# Side-chain changes in a minibinder against a LysM domain-containing protein

The target is a LysM domain-containing protein from unclassified Candidatus Gastranaerophilales.

Target sequence: MVDFNRVNDALENGANESDEVKIELITLSGIQNYTIEAGMTIKEFKETYDLDNVKIVNEDGDVMRSNDLFEADGKYFTSTPKKNG

Starting minibinder sequence: SSEKKKKIMEGAVRALIKIIEEAFDGEEGEEFKSLLYQIYEKGRNSAEEFIEYLKLFAKMLVFIAREQGMDVKELKRKLEEVIEELEEEIKKA

A model of the two together, with the target as the first chain:
């Protein structure tokens, strides 16, 4: 039931080094700037920022897949939110 | 000049508003216009930034229109014309 590893890792590792990626995301709410962990997947990103109801699309117009990673200094946009779920 | 670039960017915003109103109705059209104004506000100090965001915004509009089943040929052409003219005028300013 309880997973303590993630909590402890966050406390111990955040002080020394982090591999971070900066991205820009255009949504209907505006231009959003995020600094995220380099290994964060699209699925994890959507869960973290409550974006499960949109597609994330790269500059080439390709829909990003759940296990894809963000590019450093990458630019993205979203589809419109789904109204029915 | 800064004033000339501001006037050029305002012209592009007005042209894009008309394109949005022709392609999208109601609440969705209002949301896209609101986003366009946020892009303009962010680009007030950097025409290069404004153009970069507009290019991505145009791709977003075409993507969403295509998902709705629209024939996006005319929409894409109009957006590209506005952005190309904007780039030329900013470069000259």
């Amino acid at each position: 039931m309880v997973d303590f590893n993630r909590v402890n890792d966050a406390l111990e590792n955040g002080a020394n080094e982090s591999d971070e990626v900066k991205i820009e995301l255009i949504t209907l709410s505006g231009i959003q700037n995020y600094t995220i962990e380099a290994g964060m997947t699209i699925k994890e990103f959507k869960e973290t920022y409550d974006l499960d109801n949109v597609k994330i699309v790269n500059e080439d117009g390709d829909v990003m897949r759940s296990n894809d990673l963000f590019e450093a200094d990458g630019k993205y946009f979203t589809s419109t939110p789904k109204k029915n779920g | 000049s800064s004033e000339k670039k501001k006037k050029i960017m305002e012209g592009a915003v007005r042209a894009l508003i008309k394109i949005i109103e022709e392609a999208f109705d109601g609440e969705e059209g209002e949301e896209f216009k609101s986003l366009l104004y946020q892009i303009y506000e962010k680009g007030r100090n950097s025409a290069e930034e404004f153009i970069e965001y507009l290019k991505l915004f145009a791709k977003m509009l075409v993507f969403i229109a295509r998902e709705q089943g629209m024939d996006v040929k005319e929409l894409k052409r109009k957006l590209e014309e506005v952005i190309e003219e904007l780039e030329e005028e900013i470069k000259k300013a």

All structures and changes in binding described here are computed, and none has been measured.

## E31K and L56S

Together, E31K and L56S are a predicted loss for binding relative to the starting design, which remains the current lead. In helix 3, the binder's L56 rests against target I26, E59, K75 and F77, whereas serine only grazes this patch. In helix 2, lysine at 31 keeps little of the glutamate's contact with target L28. Thinner packing probably explains the loss, though either change could be responsible.

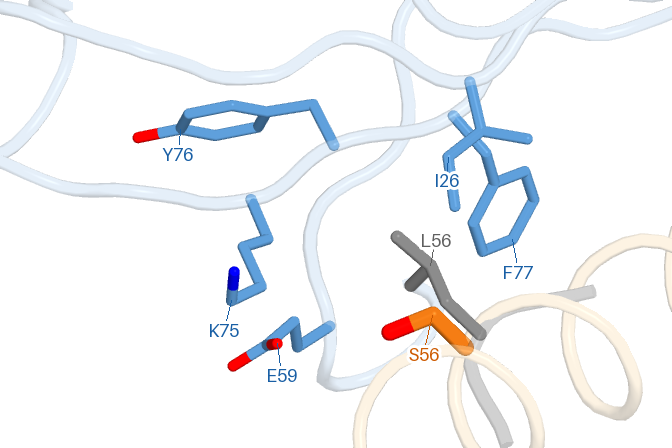
L56S near target I26, E59, K75 and F77, with the old side chain in gray, the new one in orange and target residues in blue. Throughout, dashed lines are the polar contacts of just the one model drawn; a bond that most other predictions lack is treated as absent in the text.

## M60N

The next step tests M60N, and the result is a far looser predicted binder than the current lead. The binder's M60, in helix 3, lies against target T27, L28 and F77. With asparagine, no reliable bound arrangement emerges. A short polar amide is presumably a poor substitute for a long, flexible, nonpolar chain on this surface.

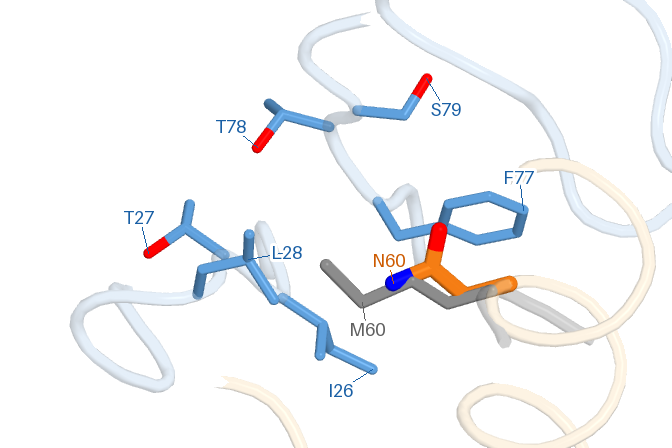
M60N beside target T27, L28 and F77.

## F63V and E67M

Relative to the current lead, F63V and E67M make a much poorer binder in the prediction. In helix 3, F63 covers the hydrophobic target residues V57, V63 and F77, while E67 forms a salt bridge with target K55. The variant cannot be placed on the target with confidence. It gives up both a ring and a charge, and their costs cannot be separated.

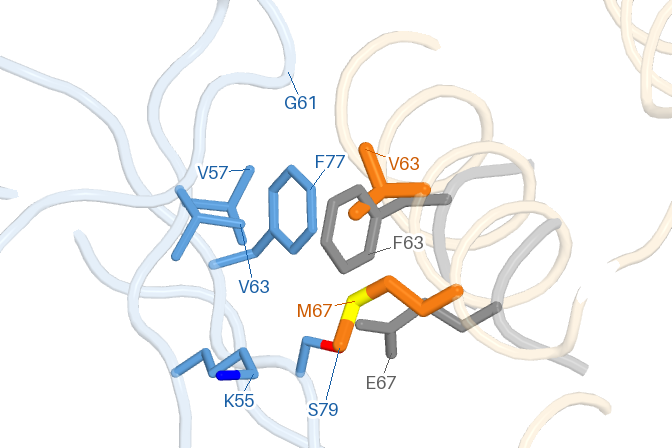
F63V and E67M with target K55, V57, V63 and F77.

## L35Q and Y53K

L35Q with Y53K yields a binder expected to grip far less firmly than the current lead. The binder's L35, in helix 2, sits on target I26 and G30. Its Y53, in helix 3, hydrogen-bonds to target E24 and leans on I31. Lysine could in principle pair with E24, but the variant's placement is uncertain, perhaps because both changes remove nonpolar surface.

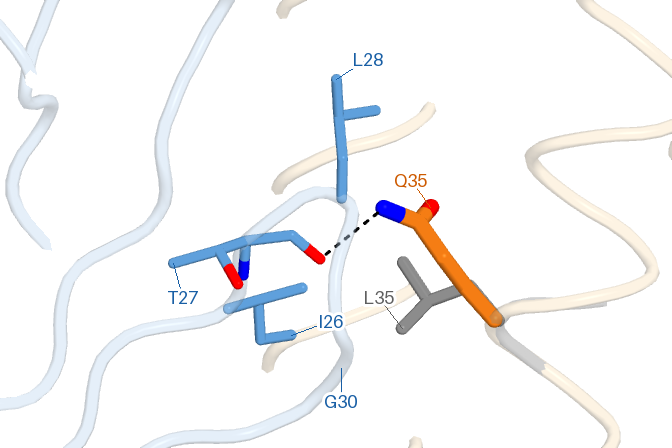
L35Q beside target I26 and G30.

## F63H

The F63H variant is predicted to bind much less tightly than the current lead. Histidine still meets target V57 and F77 but trades V63 for G61. Nearby, binder I64 leaves target T80, and binder E67 gains a hydrogen bond to target S79. This isolated change suggests that a smaller, polar ring cannot replace phenylalanine on the hydrophobic patch.

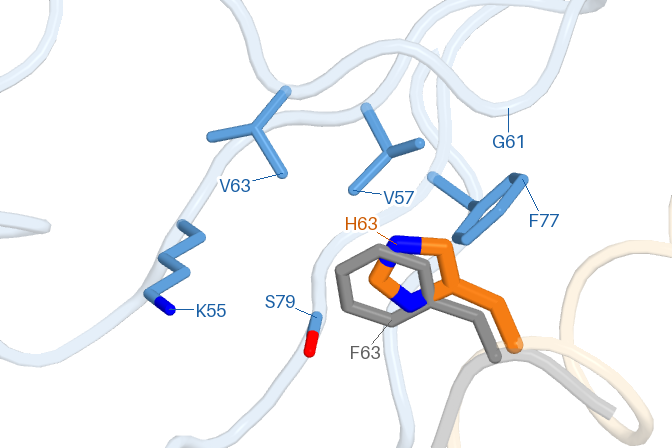
F63H among target V57, G61, V63 and F77.

## K42W and L56I

K42W combined with L56I is a loss for modelled binding. Tryptophan at 42, in helix 2, keeps the lysine's contact with target I31 and adds N33. Isoleucine meets the same target residues as L56, and binder E52 gains a salt bridge with target K75. The contacts do not explain the loss, and the current lead stands.

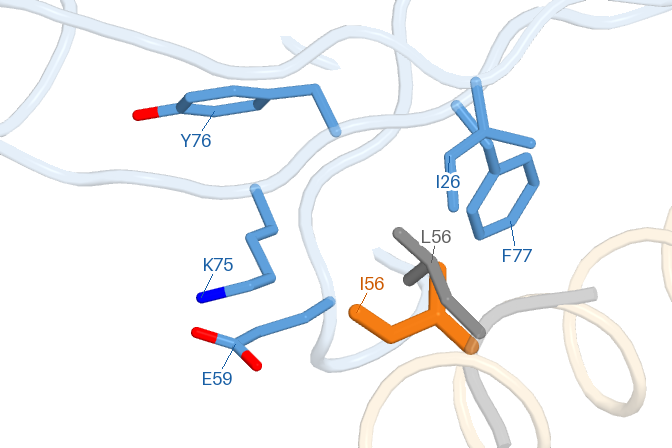
L56I with target I26, E59, K75 and F77.

## F57Y

With F57Y under evaluation, the binder is predicted to be about as tight as the current lead, which is retained. The binder's F57, in helix 3, only brushes target I26, and tyrosine makes no lasting contact. The added hydroxyl seems to lie too far from the target to matter.

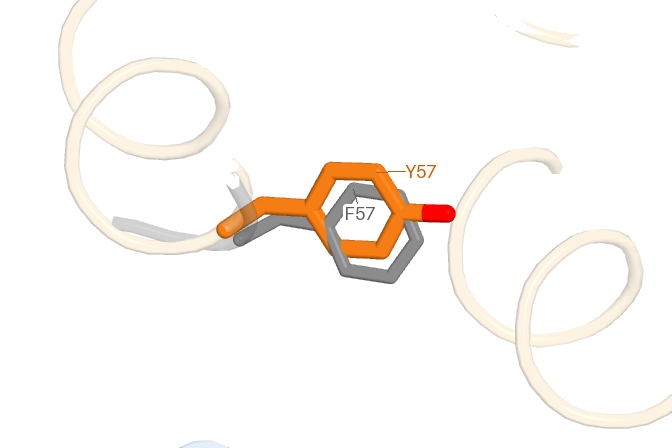
F57Y, with no target residue close enough to be drawn.

## L56H

Compared with the current lead, L56H makes a far poorer predicted binder. Histidine keeps target I26 and K75 and reaches E24, but loses E59 and F77. Binder K59 also loses its hydrogen bond to the backbone of target E59, and binder M60 leaves target T27. The polar ring apparently fits poorly and unsettles its neighbours.

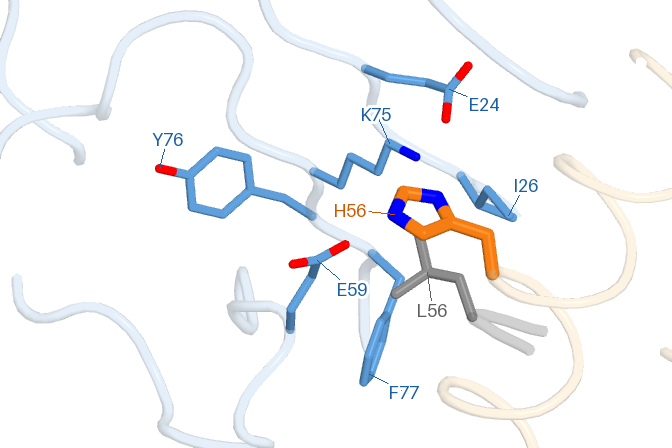
L56H among target E24, I26, E59, K75 and F77.

## F32N

F32N yields a much weaker computed grip than that of the current lead. The binder's F32, in helix 2, rests on target L28, while asparagine finds no steady partner. Binder L35 also loses target G30, and binder M60 loses target T27 and L28. The phenyl ring may therefore support the packing around this whole target loop.

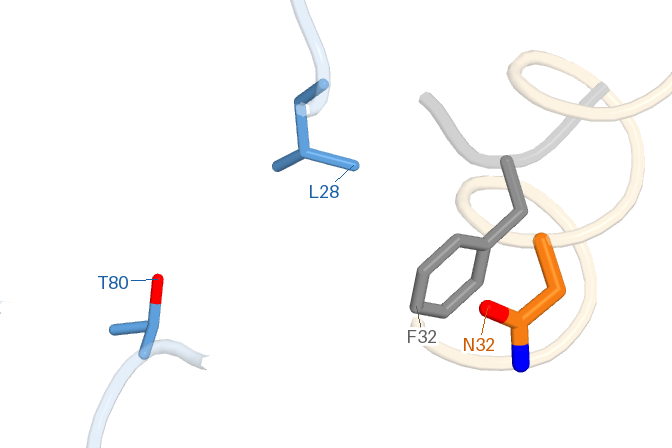
F32N near target L28 and T80.

## E28D and L56F

The variant carrying E28D and L56F is expected to bind less tightly than the current lead. At binder position 28, in helix 2, either acid only skims target T80. Phenylalanine at 56 keeps the leucine's partners and adds target Y76, while binder E52 pairs with target K75. These added contacts leave the decline unexplained, and neither change can be singled out.

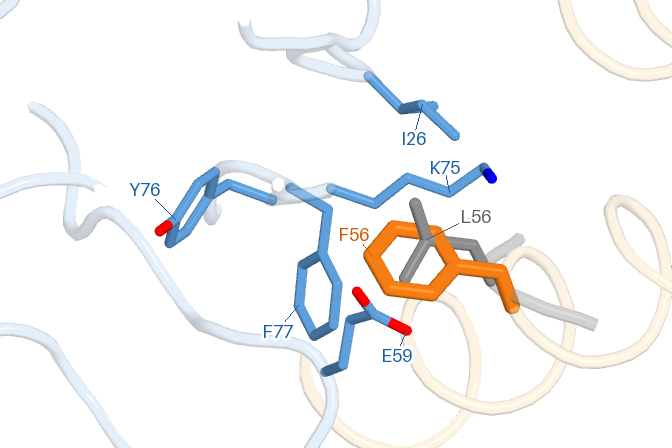
L56F with target I26, E59, K75, Y76 and F77.

## Q38N and L56Y

Q38N with L56Y is a predicted loss, leaving the current lead in place. At binder position 38, in helix 2, faint contact shifts from target L28, S29 and G30 to I31. Tyrosine at 56 hydrogen-bonds to target E59 but gives up F77. Leucine may simply fit this site best, although only the histidine replacement is tested alone.

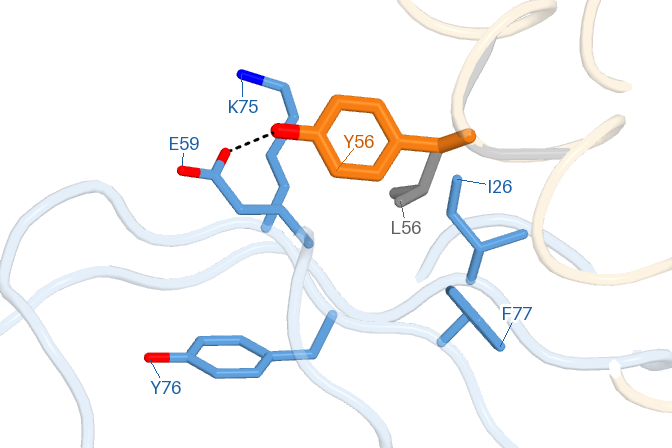
L56Y with target I26, E59, K75 and F77.

## E31Q and E52R

This step evaluates E31Q and E52R, and the result is a tighter predicted binder that becomes the current lead. Glutamine at 31 preserves the contact with target L28. In helix 3, E52 scarcely reaches target K75, whereas arginine forms a salt bridge with target E59, hydrogen-bonds to the backbone of D73 and lies along K75 despite their like charges. Binder K42 gains a salt bridge with target E24, and binder Y53 trades target I31 for K75. Arginine's reach and charge offer a plausible explanation, but neither change is tested separately.

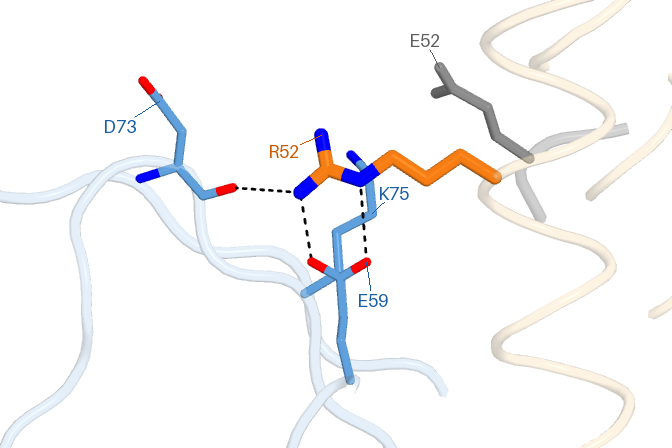
E52R with target E59, D73 and K75.

## I39K and K42Y

Relative to the new lead, I39K and K42Y make a much poorer binder in the model. Lysine at 39, in helix 2, presses on target I31, which I39 now only grazes, and takes over the salt bridge with target E24. Tyrosine at 42 holds no stable contact, and binder R52 loses its bond to target D73. Relocating the positive charge does not appear to compensate.

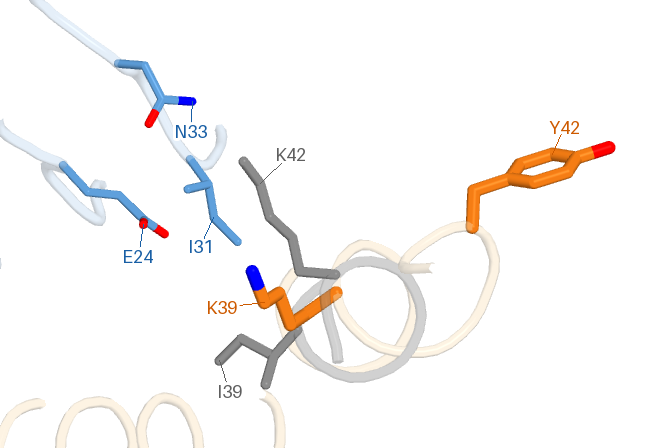
I39K and K42Y near target E24, I31 and N33.

## L35V and M60A

L35V and M60A yield a binder predicted to hold far less firmly than the current lead. Valine at 35 meets target L28 in place of I26 and G30. Alanine at 60 retains F77 but loses I26, T27 and L28, and binder R52 loses its bonds to target E59 and D73. The shortened side chains probably leave the hydrophobic centre underfilled.

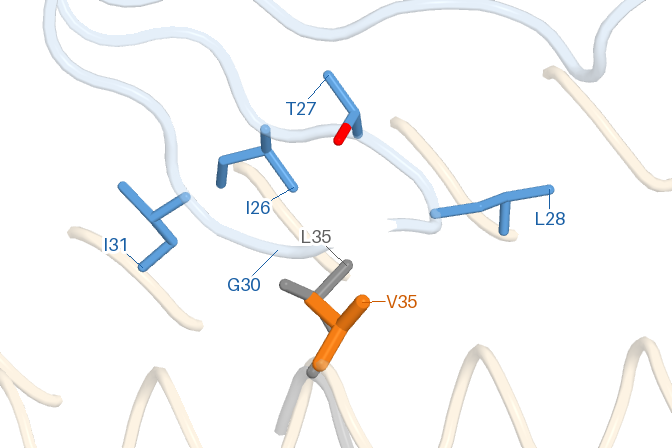
L35V near target I26, L28 and G30.

## E28L

The E28L variant is predicted to bind more tightly and becomes the current lead. The binder's glutamate hardly touches target T80, while leucine settles against the target's own L28. A nonpolar neighbour likely suits that loop residue better than an acid does. Binder E67 meanwhile exchanges its salt bridge with target K55 for hydrogen bonding to T80.

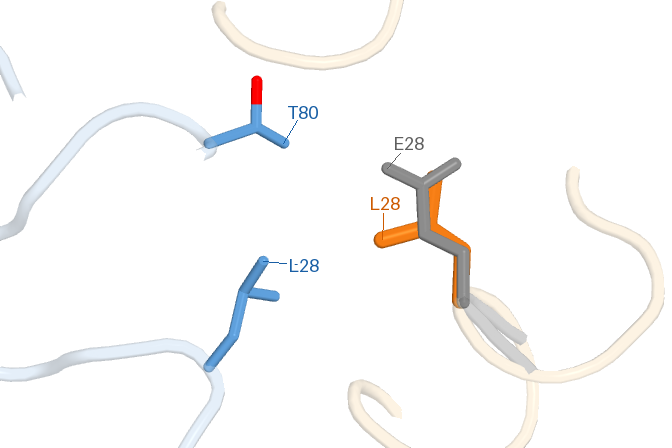
E28L near target L28 and T80.

## I39E

I39E is a large predicted loss against the current lead. Glutamate makes fuller contact with target I31 than isoleucine does, but binder Q38 loses its hydrogen bond to the I31 backbone, and binder K42 loses both I31 and its salt bridge with target E24. The new acid may repel E24 or divert K42.

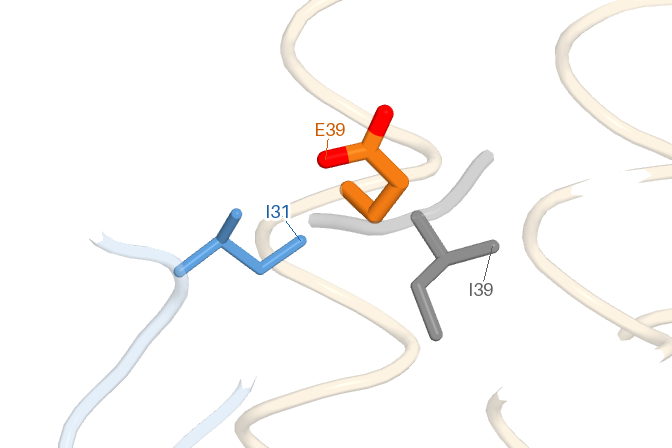
I39E beside target I31.

## The resulting design

The best design carries E28L, E31Q and E52R. It is predicted to bind far better than the starting design, with a confidently modelled interface.

Final sequence: SSEKKKKIMEGAVRALIKIIEEAFDGELGEQFKSLLYQIYEKGRNSAEEFIRYLKLFAKMLVFIAREQGMDVKELKRKLEEVIEELEEEIKKA

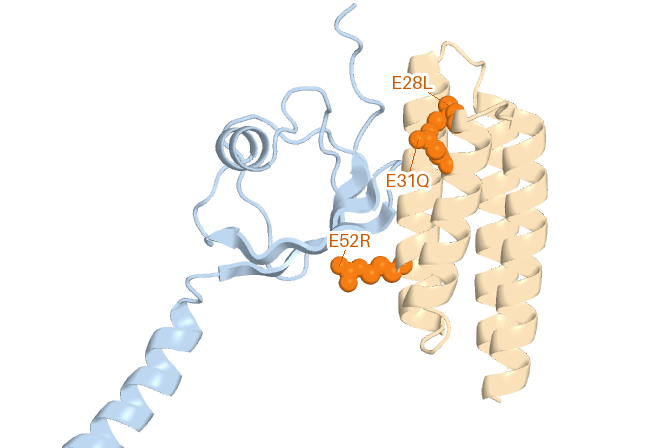
The final complex, with the target in pale blue, the binder in pale orange and side chains that differ from the start as orange spheres.

## What the target wants from a binder

The predictions favor a well-filled hydrophobic centre. Binder L56, M60 and F63 cover the target surface formed by I26, V57, V63 and F77, while binder L35 rests on target I26 and G30. The target's L28 is best met by nonpolar side chains such as F32 and leucine at binder position 28.

Around this centre, the favored design places arginine at 52 near target E59 and D73, K42 and Y53 against target E24, and Q38 at the backbone of target I31. Support for these individual choices is weaker, since none is changed alone.

The predictions argue against polar replacements at binder positions 32, 56, 60 and 63, and against an acid at 39. Variants with a charge at 39 or a larger ring at 56 all fare worse despite making new contacts, so an added contact is not in itself a reason to expect tighter binding.